Substitutions in a minibinder against a Saprospira CBS domain-containing protein

The target was a CBS domain-containing protein from Saprospira, possibly just one domain of it.

Target sequence: MSNLSDFMNRPVSDIMTTKIKALIPTDSLEKVKELFENSNIHHIPVVRYKELVGIISHSDFEKAIHGARLHGEAQAEADNKALLAKYTVADLMTTKVVHIAPDAKIGVAAELLLINYFHALPIVSEEGDLVGIVSSHDVLKAVYKKAYPSEDI

Starting binder: MTLQERFARFYRRSRRDPRYIRPALRALRRILAEDGGREADDADAAAVARAQGIDPARLASLDEPDPEDER

All structures and binding outcomes described here were predicted by computation, and none has been measured.

1. L59→F left predicted affinity about where it was. In the binder's fourth helix, leucine had lain against target N116; phenylalanine rested on neighbouring I115 instead, as did binder L62. The larger ring seems to have exchanged one contact for another of similar worth, and the starting design remained the parent.

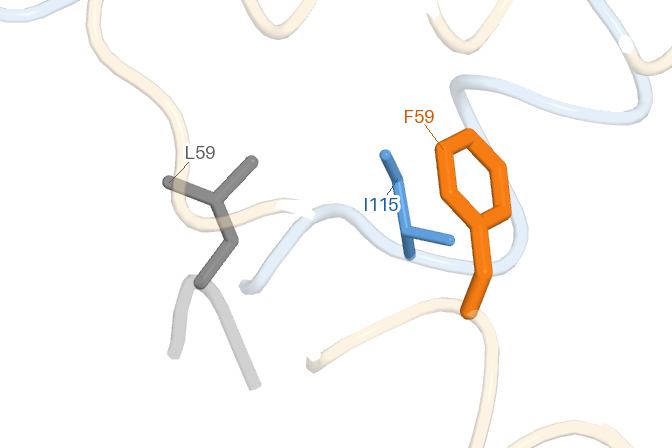
L59→F beside target I115, with the old binder laid onto the new pose; in the close-ups the old side chain is gray, the new one orange and target residues blue. Here and below, any dashes link polar atoms that lie close in one sampled model; the text follows the consensus of the predictions, so the two can differ.

2. With S14→R, the modelled interaction became much weaker. The serine, in helix 1, had only grazed target H137, and arginine found no lasting partner. Binder Y11 and I21 picked up contacts with H137, while binder L25 lost target L113. A long, charged side chain may be hard to accommodate here, although these contacts hardly account for so large a drop. The mutant was discarded.

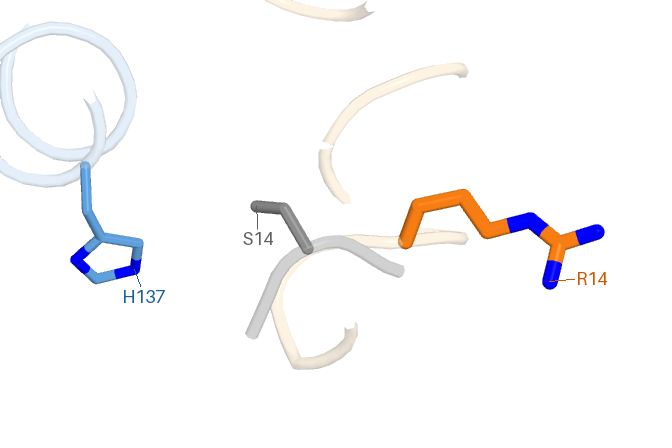
S14→R near target H137.

3. R12→H made no real difference to the ranking, and the parent was kept. Histidine did what arginine had done from helix 1, lying against target Y144 and hydrogen-bonding to it. That tyrosine apparently accepts either polar partner without needing arginine's reach or full positive charge.

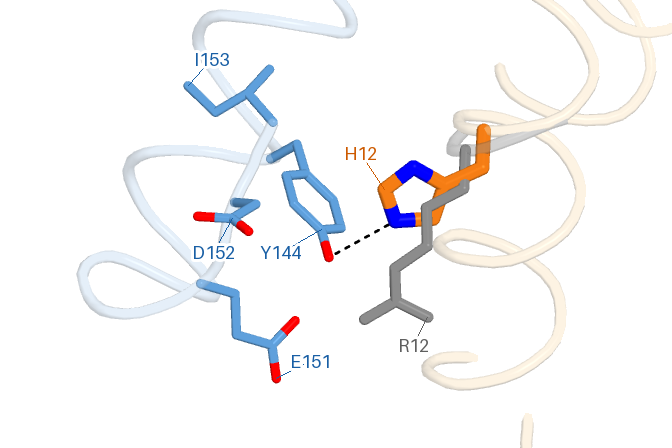
R12→H with target Y144, E151, D152 and I153.

4. Predicted affinity fell with L28→F. The helix 2 leucine had sat on target V143, and the ring spread further, to L4, M8 and L140. Along the same binder helix, however, R22 lost its hydrogen bond to the backbone of target L114, and L25 traded target L113 for S136. The extra bulk probably disturbed the seating of the helix more than the added hydrophobic contact repaid, so leucine stayed.

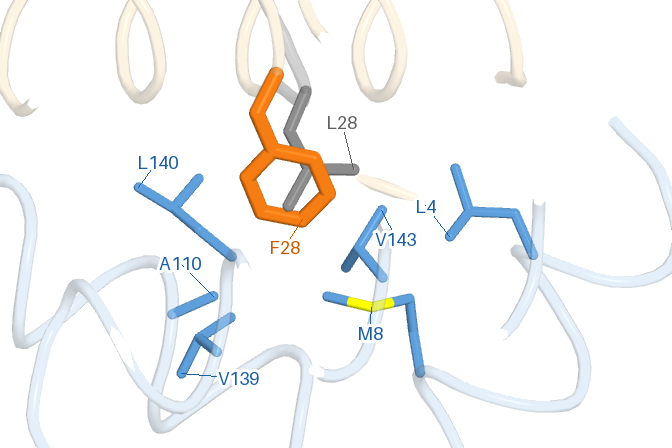
L28→F among target L4, M8, A110, V139, L140 and V143.

5. Q4→R + G37→S + A51→R + Q52→N ranked level with the parent and was not adopted. In helix 1, arginine kept the glutamine's contact with target M1. In helix 3, S37 merely brushed target S5, R51 had no steady partner, and N52 preserved the hydrogen bond to the backbone of target H99 while packing against V98. The shorter amide could evidently do the same job, and small gains and losses elsewhere may have cancelled.

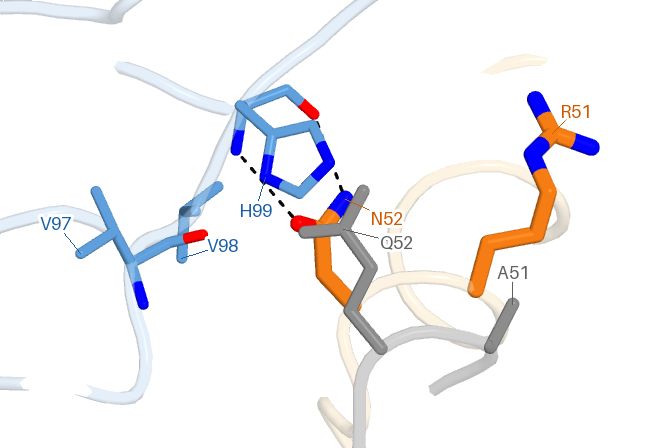
Q52→N and A51→R near target V97, V98 and H99.

6. D42→R strengthened the modelled interaction. The helix 3 aspartate had put a negative charge close to target E111, whereas arginine packed against that glutamate. No salt bridge appeared between them, so the likeliest explanation is relief of repulsion and a better charge match. Further away, binder S14 gained hydrogen bonds to target H137, and binder I21 settled against the same histidine. This mutant became the parent.

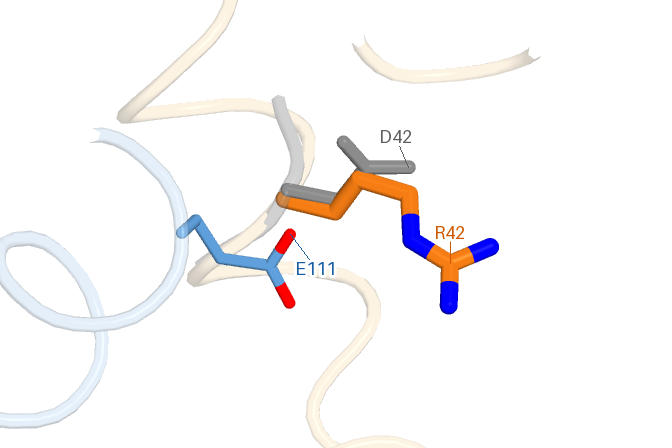
D42→R beside target E111.

7. R29→N lowered predicted affinity. From helix 2, arginine had formed a salt bridge with target E111; the shorter, neutral asparagine only skimmed A110, E111 and L114. Binder R38 also lost its hydrogen bonds to target S5 and N9, and a new salt bridge from binder D41 to target K105 did not make up the difference. The result again suggested that E111 favors positive neighbours, and R29 was retained.

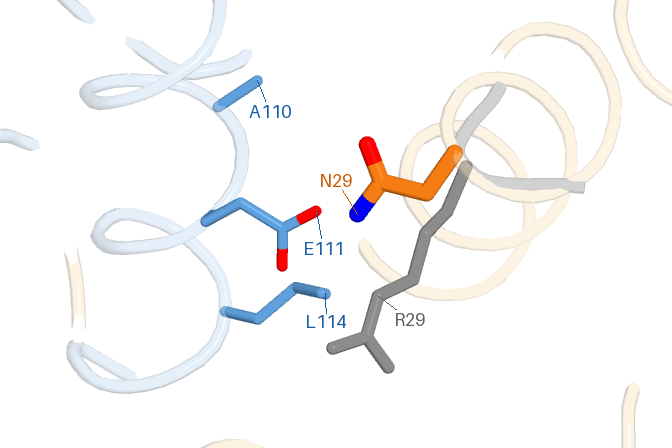
R29→N with target A110, E111 and L114.

8. For A8→V + R12→H + R26→T + L59→F, the predicted binding was essentially unchanged, as was the parent. In helix 1, valine covered target Y144 and Y148 just as alanine had, and histidine again kept the hydrogen bond to Y144. Binder position 26, in helix 2, stayed on the fringe of target L114, while F59 added target Y117 to its contact with I115. With the existing packing largely reproduced, there was probably little to gain or lose.

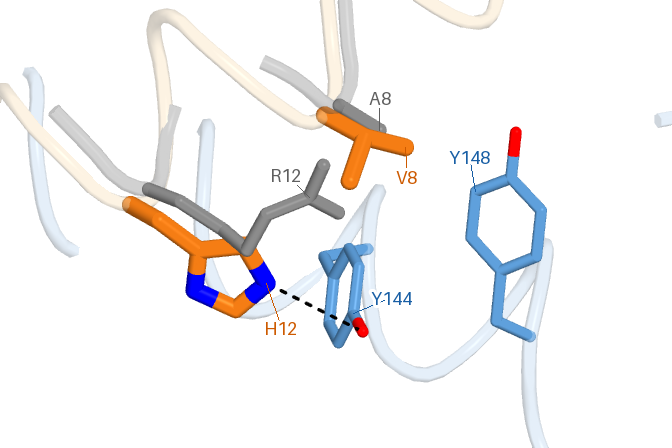
A8→V and R12→H against target Y144 and Y148.

9. F7→E + A24→H + A49→R + I54→F ranked far lower and was rejected. In helix 1, F7 had covered target L140, V143 and Y144; glutamate made no steady contact, the pose shifted, and binder A8 came away from target Y144 and Y148. The other substitutions all added contacts: H24 in helix 2 hydrogen-bonded to target H137, R49 in helix 3 to target N116, and F54 in the loop spread across target K96, V97 and V98. Putting a charge on a hydrophobic patch is the obvious suspect, although this mutant did not isolate it.

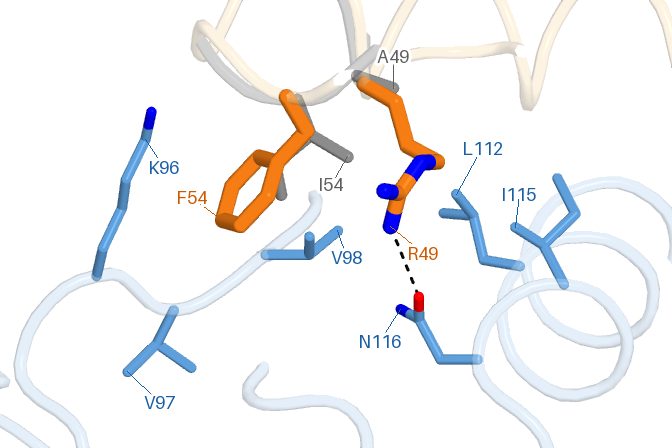
I54→F and A49→R with target K96, V97, V98, L112, I115 and N116.

10. The modelled interaction weakened with F7→W. Tryptophan kept target V143 and Y144 and reached A147 and Y148, but gave up L140. Binder Q4 gained a hydrogen bond to target Y148, while binder A8 lost target Y144 and binder S14 its hydrogen bonds to target H137. The indole seems too large to sit where the phenyl ring did, so aromatic character alone was not enough. Phenylalanine stayed.

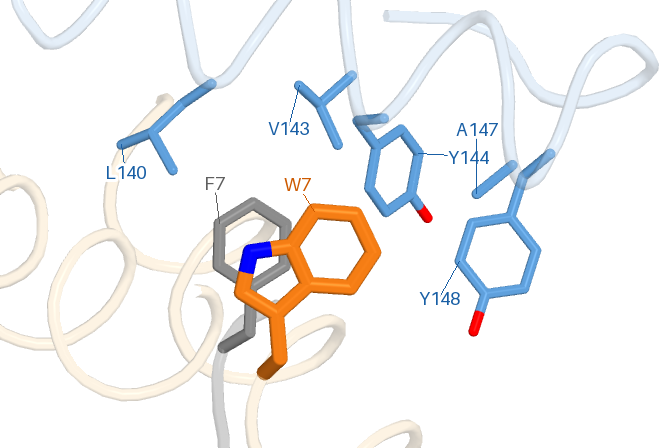
F7→W among target L140, V143, Y144, A147 and Y148.

11. L59→K had no appreciable effect on predicted affinity and was set aside. In this parent the leucine lay on target I115; lysine gave that up and only brushed Y117, while binder R22 gained a hydrogen bond to the backbone of target N116. Since leucine, phenylalanine and lysine all fared alike, this helix 4 position probably contributed little.

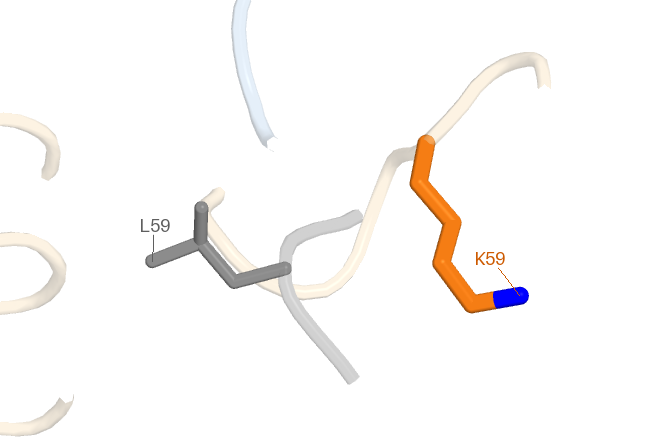
L59→K, with the old binder laid onto the new pose and no target residue near enough to be drawn.

12. Predicted affinity dropped sharply with A8→L + R15→A + I21→Q + L25→P, which was not carried forward. In helix 1, L8 still lay on target Y144 and Y148, and A15 lost the arginine's light touch on target H137 and I153. In helix 2, Q21 left target H119 and H137 for a marginal contact with N40, and P25 only grazed L114 where leucine had covered target L113, L114 and L140. The pose moved, and binder R12 lost target Y144. Proline both removes the leucine's packing and tends to break helices, making it a plausible, though untested, main cause.

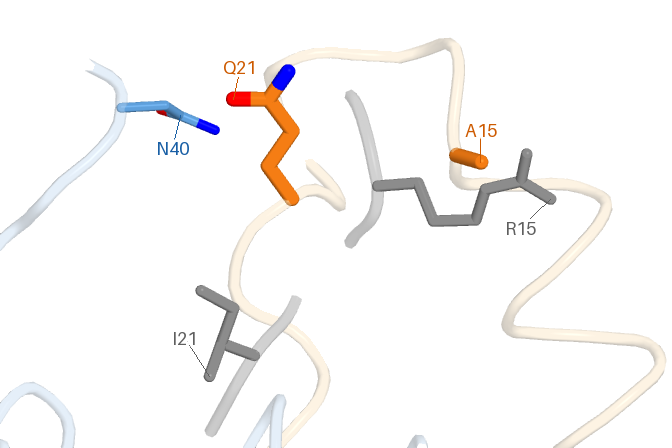
I21→Q and R15→A with target N40, the old binder laid onto the new pose.

13. L25→I + L32→V + I54→V + L62→K ranked below the parent, which was kept. In helix 2, I25 held target L114 and L140 but not L113, and V32 barely reached M8 where leucine had packed on target L4 and M8. V54 in the loop kept target V98, and binder position 62 remained without a steady partner. Binder R38 swung from target S5 and M8 to a salt bridge with E111. The β-branched replacements in helix 2 probably filled the hydrophobic surface less well, but their separate costs are unknown.

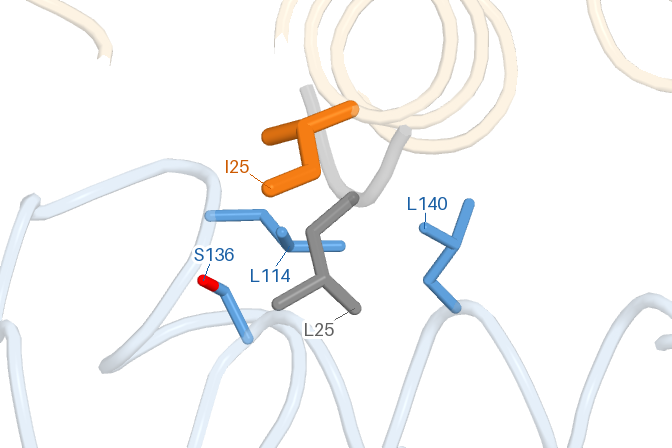
L25→I with target L114, S136 and L140.

14. A8→D + I21→L + L25→F + V48→F gave a much weaker modelled interaction and was dropped. D8 hydrogen-bonded to target Y144 but lost Y148, and L21 exchanged target H119 for S136 while keeping H137. F25 left target L114 and extended to A110, S136 and V139, and F48 in helix 3 moved from target L112 to I100. Binder R12 also stopped packing on target Y144. Oversized rings and a charge against the tyrosines could each have contributed; the broader reach of F25 did not rescue the combination.

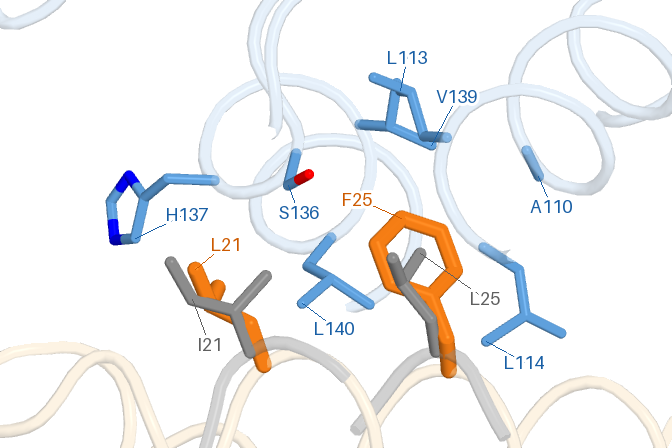
L25→F and I21→L among target A110, L113, L114, S136, H137, V139 and L140.

15. With Q4→M + D35→E + D41→F + D63→S, predicted affinity rose. In helix 1, methionine packed on target Y148, which glutamine had only brushed. In helix 2, D35 had grazed target M1, whereas the longer glutamate hydrogen-bonded to target S2 and the backbone of S5. In helix 3, aspartate had lain on target G107 and V108; F41 kept G107 and spread over M8, N9 and K105. Binder position 63 had no steady contact before or after. Binder R38 gained a salt bridge with target E111, and binder S14 lost its hydrogen bonds to target H137, which were evidently dispensable. The added packing and hydrogen bonds may all have helped, and the whole set passed into the new parent.

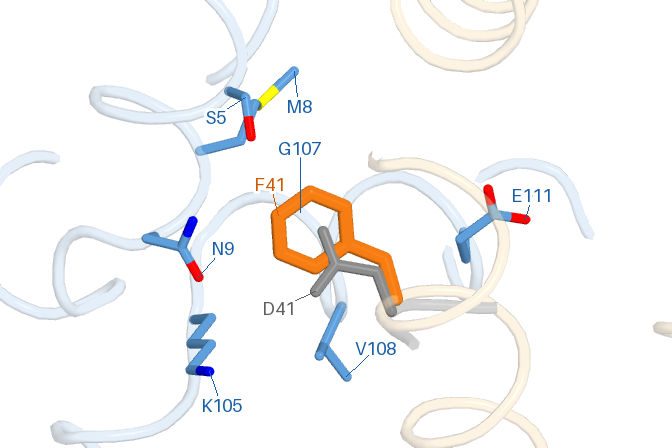
D41→F with target S5, M8, N9, K105, G107, V108 and E111.

16. A24→V + L28→Y + F41→I + R42→H ranked far below that parent and was discarded. V24 kept target L140, but Y28 abandoned target L140 and V143 for M8 and L114. I41 retained only target G107, while H42 still packed on target E111 and hydrogen-bonded to it. The pose shifted, and binder R22 and R29 lost their backbone hydrogen bond and packing, respectively, at target L114. An aromatic at binder position 28 had already been unfavorable alone, so tyrosine may have been partly responsible, along with the reduced coverage at position 41.

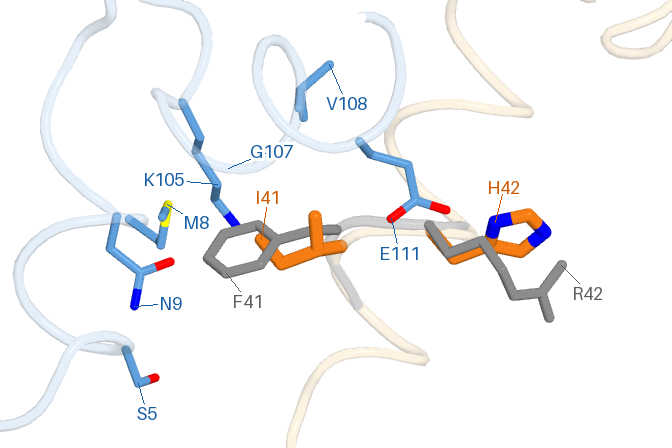
F41→I and R42→H with target S5, M8, N9, K105, G107, V108 and E111.

The best design overall was mutant 15, which carried Q4→M + D35→E + D41→F + D42→R + D63→S. It ranked higher than the starting binder, and its interface was predicted with confidence.

Final binder: MTLMERFARFYRRSRRDPRYIRPALRALRRILAEEGGREAFRADAAAVARAQGIDPARLASLSEPDPEDER

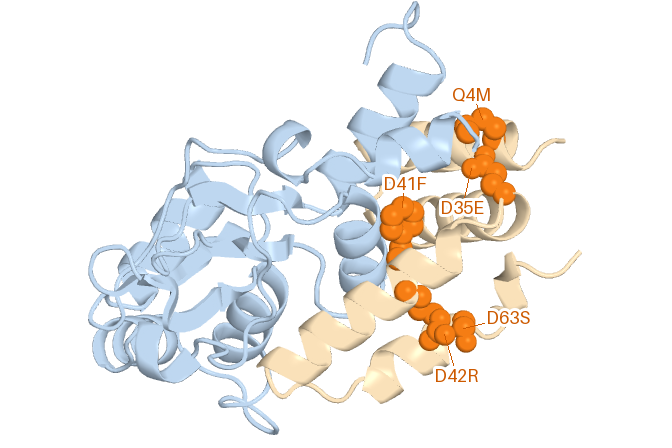
The final complex, with the target pale blue, the binder pale orange and the side chains that differ from the start as orange spheres.

The predictions favored closely fitted hydrophobic side chains at the centre of the interface: binder F7 on target L140, V143 and Y144, and binder L25, L28 and L32 across target L114, L140, V143, L4 and M8. Binder Y11 and the hydrogen bond from binder R22 to the backbone of target L114 accompanied this core, though neither residue was varied. Near target E111, the models preferred arginine to aspartate at binder position 42 and to asparagine at 29. They also favored M4, E35 and F41 on the binder, but only as a group. Binder positions 12 and 59 tolerated the alternatives tried.

The predictions argued against larger rings at binder positions 7 and 28, arginine at 14 and an acid beside target E111. With less certainty, because these came in combinations, they also disfavored acids at binder positions 7 and 8, replacing L25 and shortening L32. Extra contacts repeatedly failed to raise predicted affinity when the existing packing was displaced.